Side-chain swaps in a nanobody against a DUF4253 protein

The target is a bacterial DUF4253 domain-containing protein.

Target sequence: MSWPHSEIERLTAQYGTVPPPWIPYPEFHPLSAFWRMGGGEGHIMLWGQWWDSRHWDEAQRLAYFRTFPPPPRWLLWVGDAIWGSDSDDELEEDAVLERLEGLGFGSRAEFLADWEDERWE

Starting nanobody, numbered sequentially rather than by an antibody scheme: EVQLVESGGGLVQPGGSLTLSCAASGFTISSYDMAWYRQAPGKKRELVAYIFTGGLAMYMKSVKGRFTISRDNAKNSVYLQMNSLRAEDTAVYYCAAIQPRYAVDYWGQGTLVTVSS

Predicted structure:
Amino acid sequence: MSWPHSEIERLTAQYGTVPPPWIPYPEFHPLSAFWRMGGGEGHIMLWGQWWDSRHWDEAQRLAYFRTFPPPPRWLLWVGDAIWGSDSDDELEEDAVLERLEGLGFGSRAEFLADWEDERWE
Amino acid sequence: EVQLVESGGGLVQPGGSLTLSCAASGFTISSYDMAWYRQAPGKKRELVAYIFTGGLAMYMKSVKGRFTISRDNAKNSVYLQMNSLRAEDTAVYYCAAIQPRYAVDYWGQGTLVTVSS
């Protein structure tokens, strides 16, 4: 059994699904080079393929992120995951944050504060 | 074919300024988040500045207030204005086009910035 199939099976056995990045790697900022050329590149690639293969509607996408609530610094990544494929239009960042706040996720203020938290390096 | 080409690096004294440019070809930057990363010798590549498709710009704390990222979708280019440069800003600077959900991104070859007296 080869990657990515074997890794999807391993993650599903451990977490019940393919988890979002902050579950197996909670210490890394969403924009860390860890995700682009470090140990996390494989997870982001696998997650993206798996996510698209679900063909989920908005309600199903939201339910996933309610099971694995994002740290505030991940909110724009989450907004892209929920709405980025449903529109040809660019997503306006403040509108995405406002929409997520109205749905019970973190606020814009929490996003900005967590984004700039010095613990992430 | 897809390319990101950085330019504008060079030698500058502490307190000086430089503008880095990144020209994209083979794709349209308007649908990508764009970023500058840097790598000093023996160090990990680190984020410097990030600009979302909608224009929101975010910075690492050590450069905030000194550096400004901007994008010009009409010229298919992204820029980094670097002011009040310090010796610790010495690094190779890389332009990147980012699709967060897919880990599919493009990297430039880098441009060297040396801040030295």
């Amino acid at each position: 059994m080869s990657w990515p199939h074997s890794e999807i099976e391993r993650l599903t056995a451990q977490y019940g699904t393919v988890p979002p990045p902050w579950i197996p790697y909670p210490e890394f900022h969403p924009l860390s080079a860890f995700w682009r050329m470090g140990g996390g590149e494989g997870h982001i690639m696998l997650w993206g393929q798996w996510w698209d293969s679900r063909h989920w509607d908005e309600a199903q996408r939201l339910a996933y992120f309610r099971t694995f609530p994002p740290p505030p610094r991940w909110l724009l990544w989450v907004g892209d995951a929920i709405w980025g494929s449903d529109s040809d239009d660019e997503l306006e960042e403040d509108a995405v944050l406002e929409r997520l706040e109205g749905l019970g996720f973190g606020s814009r203020a929490e996003f900005l504060a967590d984004w700039e938290d010095e613990r992430w390096e | 074919e897809v390319q990101l080409v950085e330019s504008g690096g060079g030698l500058v004294q502490p307190g000086g300024s430089l503008t880095l440019s990144c020209a994209a070809s083979g794709f349209t930057i308007s649908s990508y988040d764009m970023a500058w990363y840097r790598q000093a010798p023996g160090k990990k590549r680190e984020l410097v500045a990030y600009i979302f498709t909608g224009g929101l710009a975010m910075y690492m704390k050590s450069v905030k207030g000194r550096f400004t990222i901007s994008r010009d979708n009409a010229k298919n280019s992204v820029y980094l204005q670097m002011n009040s440069l310090r010796a610790e800003d010495t690094a190779v600077y890389y332009c990147a086009a980012i699709q967060p959900r897919y880990a599919v991104d493009y990297w430039g070859q880098g441009t060297l910035v040396t801040v030295s007296s």

None of these binders has been made or tested; all structures and binding effects are computed.

With F52->I in the binder's CDR2, binding is predicted to weaken. The phenylalanine ring lies against target L76, E93 and W115, whereas isoleucine reaches only E93. The smaller, branched side chain probably cannot span this largely hydrophobic patch. The starting sequence remains the working design, the one each new variant is built from and compared with.

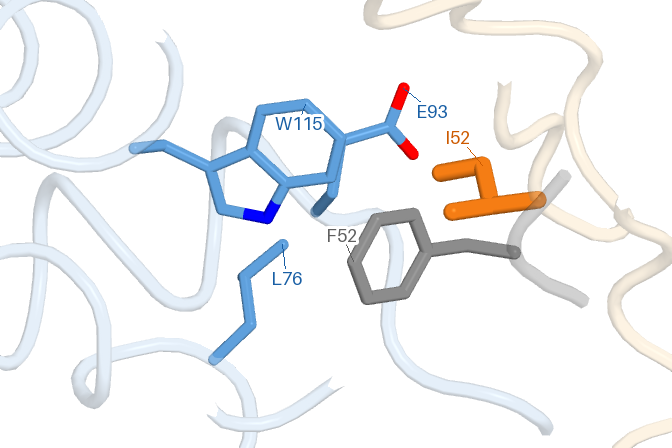
F52->I beside target L76, E93 and W115, with the old side chain gray, the new one orange and target residues blue. These views use one predicted model apiece and draw its polar contacts as dashes; only those that persist from model to model count as bonds in the text.

With D105->E in CDR3, the modelled binder appears to hold the target less tightly. Aspartate rests against target R36, but glutamate finds no lasting partner. The charge is unchanged, so the extra length is the likely problem. D105 stays.

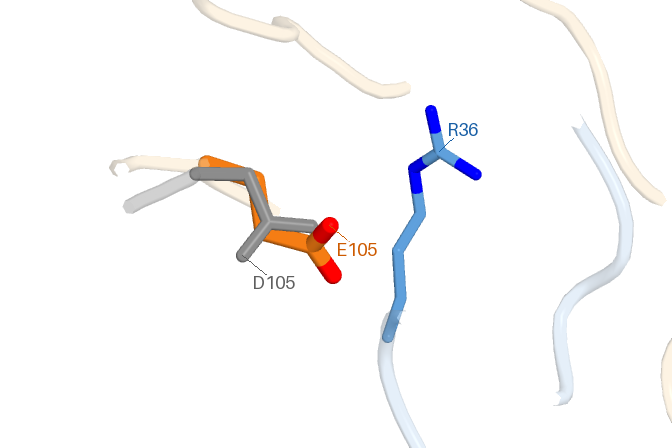
D105->E near target R36.

Combining S30->T in CDR1 with M58->G in CDR2 is expected to lower affinity. Binder S30 only grazes target E90, so it has little to lose. Methionine, however, lies against target L112 and W115, and glycine gives up both. That loss is the likelier cause, though the swaps are not separated. Neither is kept.

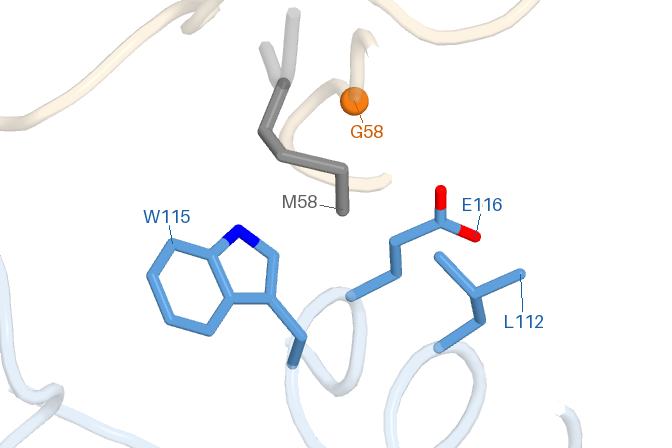
M58->G with target L112, W115 and E116.

Against the target, the M58->L form is predicted to perform better than the working design, and replaces it. Leucine keeps target W115 and trades L112 for F111; its compact, less flexible shape may suit these aromatic rings. The framework also gains contacts: binder K44 forms a salt bridge with target E121, and binder M60 and S62 engage target E118.

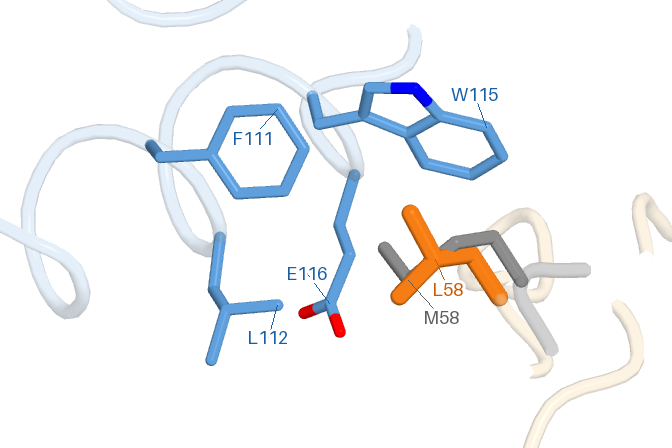
M58->L with target F111, L112, W115 and E116.

The computed effect of L58->I with Y102->S on binding is strongly negative. Isoleucine still touches target F111 and W115 and adds L112, but serine in CDR3 loses tyrosine's hydrogen bond to target D52 and its contact with G48. Framework contacts with target E118 and E121 go too. Either swap could be responsible, and both are dropped.

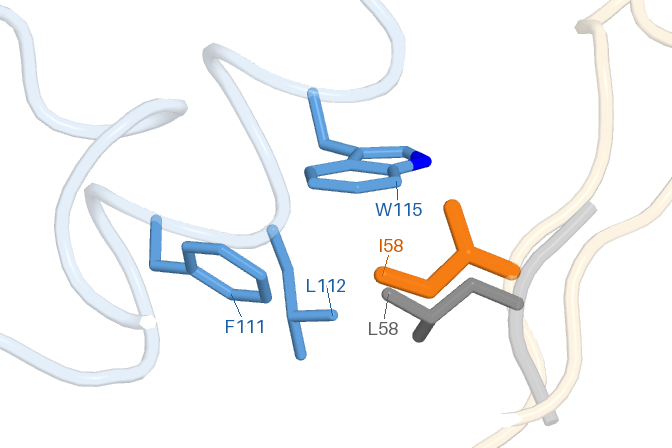
L58->I with target F111, L112 and W115.

With D105->Y, predicted binding improves. Tyrosine gives up aspartate's salt bridge to target R36 but still lies against that residue, and binder R101 regains contact with target W47. Aromatic rings often sit well on arginine's flat charged group, which may help here. Y105 joins the working design.

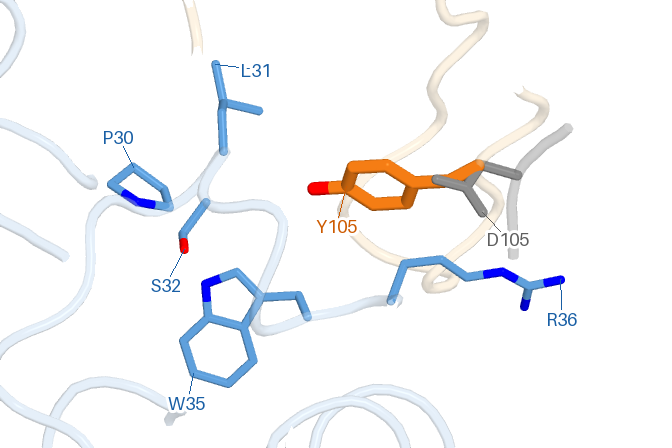
D105->Y near target R36, with P30, L31, S32 and W35.

With F52->Y and Y105->E, the binder is predicted to grip the target less tightly. Binder Y52 meets target L76 and E93 just as phenylalanine does, while E105 loses touch with target R36. Given its earlier result alone, glutamate is the likelier culprit. The pair is set aside.

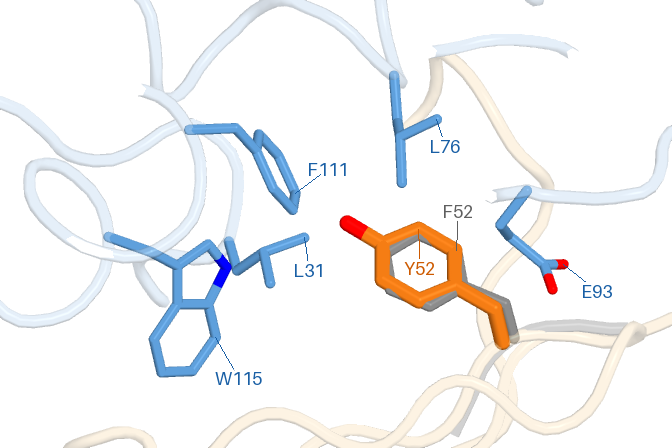
F52->Y among target L31, L76, E93, F111 and W115.

Making L58->M and Y102->I in the binder is expected to leave affinity intact. Methionine covers target F111, L112 and W115, as leucine does here. Binder Y102 only brushes target D52 in the working design, so isoleucine's lack of contact may cost little. The contacts do not explain why leucine's earlier advantage fails to show. The working design is unchanged.

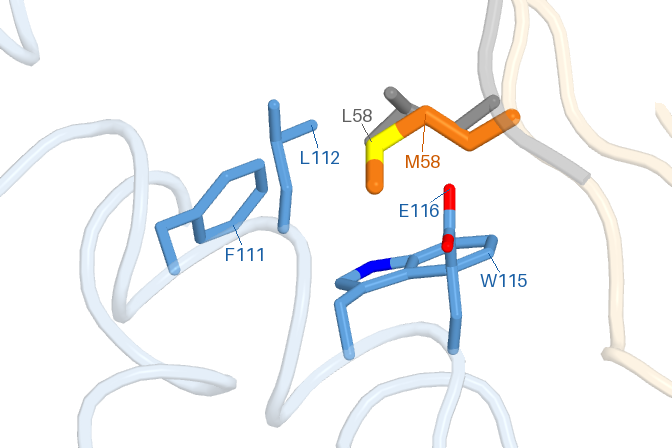
L58->M with target F111, L112, W115 and E116.

The S31->T form performs on a par with the working design in the predictions. Neither side chain at this CDR1 position makes lasting contact with the target, so an added methyl group presumably has little to affect. S31 stays.

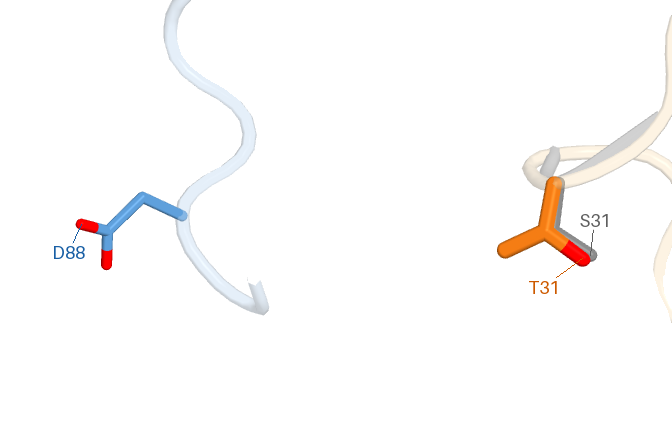
S31->T shown with target D88.

The predicted effect of T53->P on binding is negative. This CDR2 threonine only skims target E93, and proline skims E90 and E93, so the contacts offer no clear reason. Proline restricts the backbone and removes its amide hydrogen, which might disturb the loop. T53 is retained.

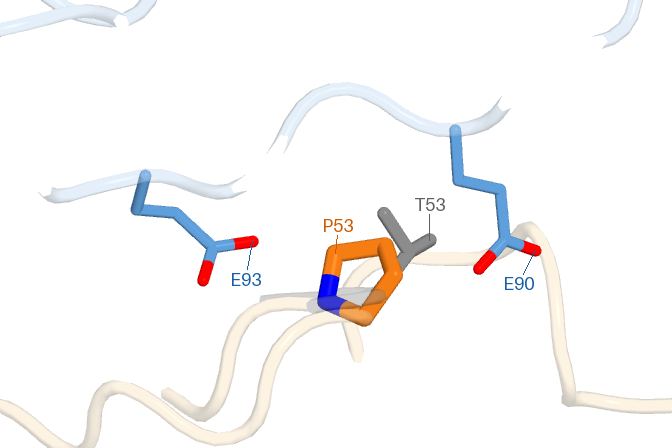
T53->P near target E90 and E93.

With F52->Y and L56->Y, both in CDR2, modelled binding improves. Binder Y52 keeps the contacts with target L76 and E93. Binder Y56 keeps leucine's contact with target E93 and extends to D94, forming a hydrogen bond that a leucine side chain cannot. Framework M60 and S62 add contacts too. The new bond makes Y56 a plausible contributor, but neither swap is tried alone. Both enter the working design.

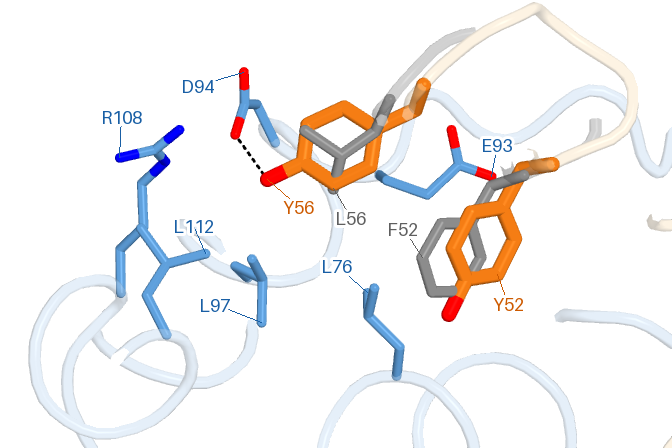
L56->Y and F52->Y with target residues including L76, E93 and D94.

With L58->W, the binder appears in the model to bind far less tightly. Tryptophan keeps target W115 but meets L31 instead of F111, and the binder shifts on the target. Binder Y37 loses its hydrogen bond to the backbone of target L31, and binder K44 its salt bridge to target E121. The double ring seems too bulky to fit without displacing distant contacts. L58 stays.

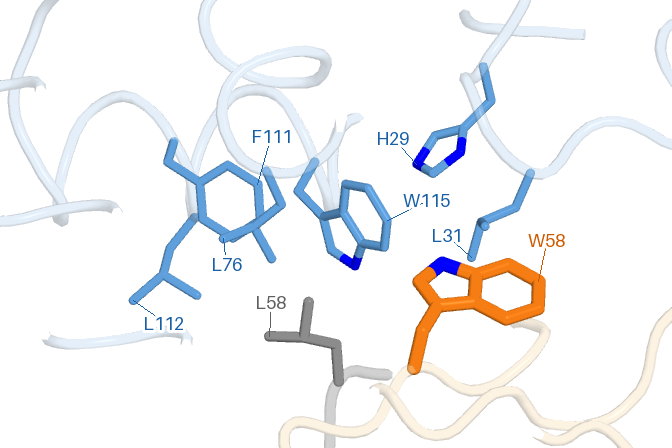
L58->W with target residues including L31, F111 and W115.

Pairing Y50->K with L58->V in the binder is expected to lower affinity. Lysine in CDR2 still touches target L31 and W115, but brings a charge to a hydrophobic surface. The shorter valine keeps target W115 and loses F111, and binder Y56 loses its hydrogen bond to target D94. Either swap may contribute, and neither is carried forward.

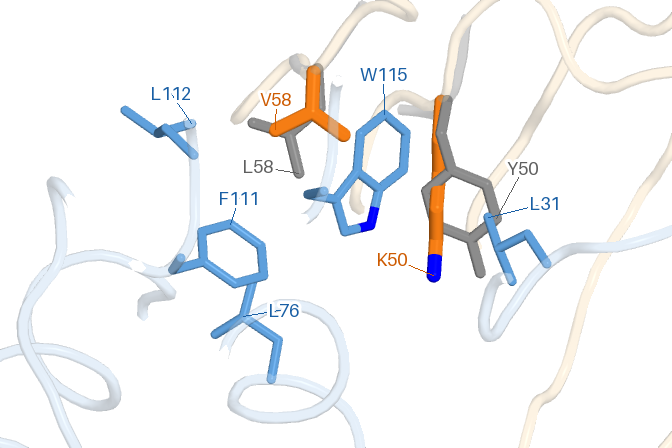
L58->V and Y50->K with target residues including L31, F111 and W115.

Against the target, the Y59->D form is computed to perform worse than the working design. This CDR2 tyrosine makes only glancing contact with target W115 and E116. Aspartate places a negative charge close to that glutamate, suggesting repulsion, and the hydrogen bond from binder Y56 to target D94 is lost. Y59 is kept.

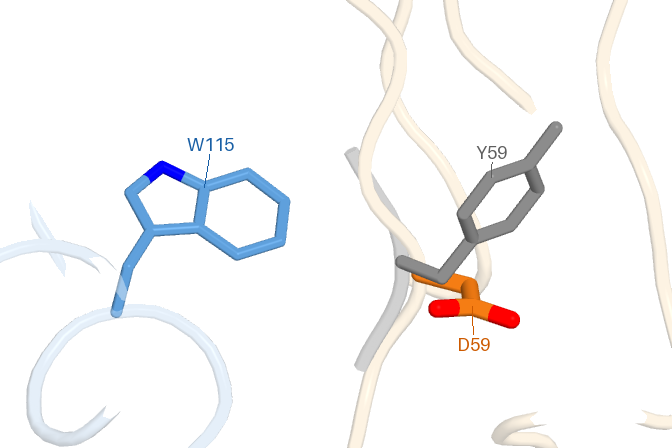
Y59->D beside target W115.

The modelled effect of Y56->R on binding is negative. Arginine forms a salt bridge with target D94, but gives up tyrosine's packing against E93 and D94 and comes close to the positively charged target R108. Lost packing and repulsion probably outweigh the new charge pair, so an acidic partner alone is no guarantee that arginine suits a site. Y56 remains.

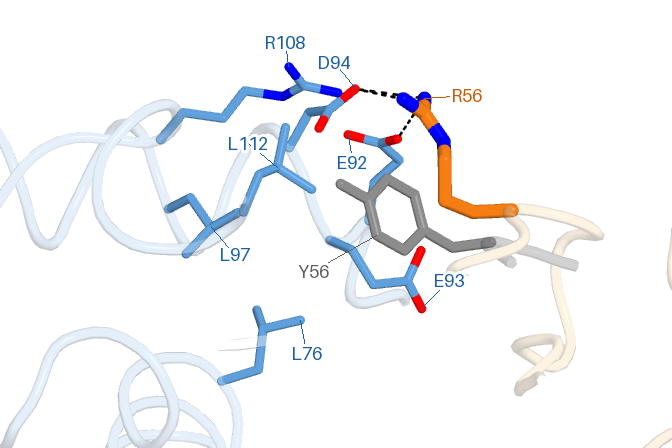
Y56->R with target residues including E93, D94 and R108.

With Y105->D, predicted binding holds steady. Aspartate lies against target R36 and restores the salt bridge, while binder R101 loses target W47. Ring and charge seem to be alternative ways of engaging the arginine, though the contacts do not say why tyrosine's earlier edge is absent now. The working design keeps Y105.

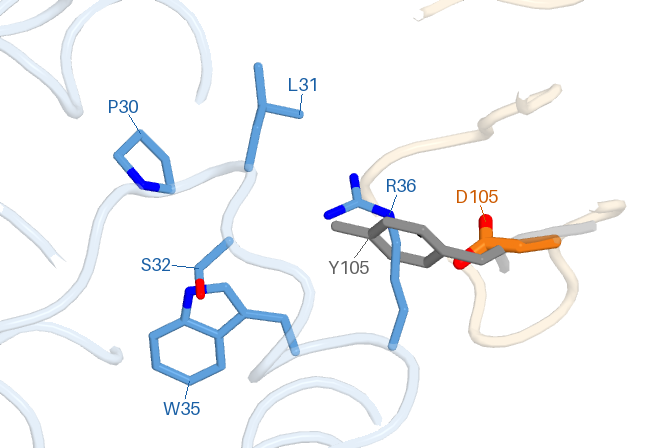
Y105->D near target R36, with P30, L31, S32 and W35.

With L58->W and Y102->R, the binder is predicted to bind much less tightly. Tryptophan again trades target F111 for L31, and binder L47 and Y50 both come away from target W115. Arginine only grazes target D52, where tyrosine makes a hydrogen bond. Since L58->W alone brings a large predicted loss, it could account for this one, leaving arginine's share unknown. Neither swap is kept.

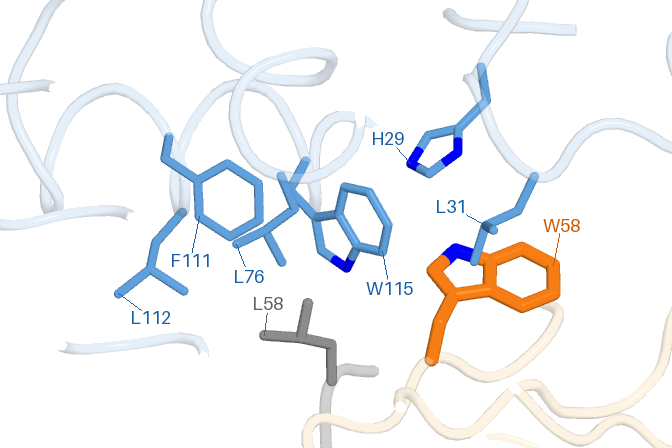
L58->W among target H29, L31, L76, F111, L112 and W115.

The best design overall carries F52->Y, L56->Y, M58->L and D105->Y. It is predicted to bind far better than the start, and its interface is modelled with confidence.

Final sequence: EVQLVESGGGLVQPGGSLTLSCAASGFTISSYDMAWYRQAPGKKRELVAYIYTGGYALYMKSVKGRFTISRDNAKNSVYLQMNSLRAEDTAVYYCAAIQPRYAVYYWGQGTLVTVSS

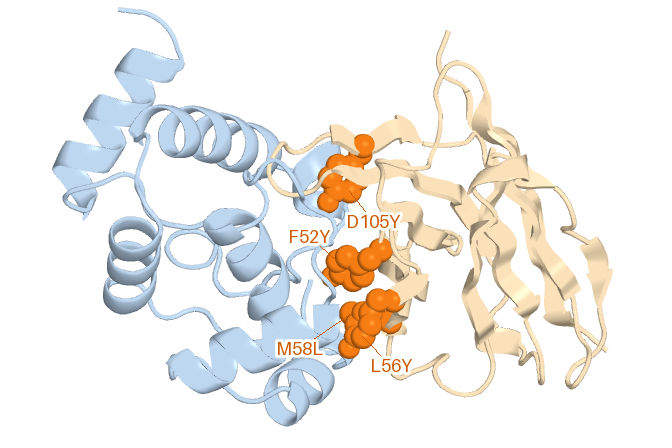
The whole final complex, with the target pale blue, the binder pale orange and side chains that differ from the start as orange spheres.

The predictions favor a binder that covers the target's hydrophobic L31, F111 and W115 with side chains of fitting size, here binder L47, Y50 and L58. At position 58, leucine does best and methionine is workable. Tryptophan is strongly disfavored, and designs with glycine, valine or isoleucine also fall behind, though each carries a second swap. Nearby, the predictions favor an aromatic ring at binder position 52, against target L76 and E93, and tyrosine at 56, where it can both pack and hydrogen bond with target D94.

In CDR3, binder position 105 does best with tyrosine or aspartate facing target R36. Binder R101, never varied, forms salt bridges with target D52 and D80. Binder Y102 hydrogen bonds to target D52, although one design does without this tyrosine at no net predicted cost. The framework also carries part of the modelled interface: Y37 bonds to the backbone of target L31, K44 pairs with target E121, R45 and W107 rest on target M37, and M60, K61, S62 and K64 line the target's E116 to E118 stretch.

Besides excess bulk at 58, the predictions advise against isoleucine at binder position 52, proline at 53 and glutamate at 105. They also disfavor charges that land beside a like charge on the target, as arginine at 56 and aspartate at 59 do.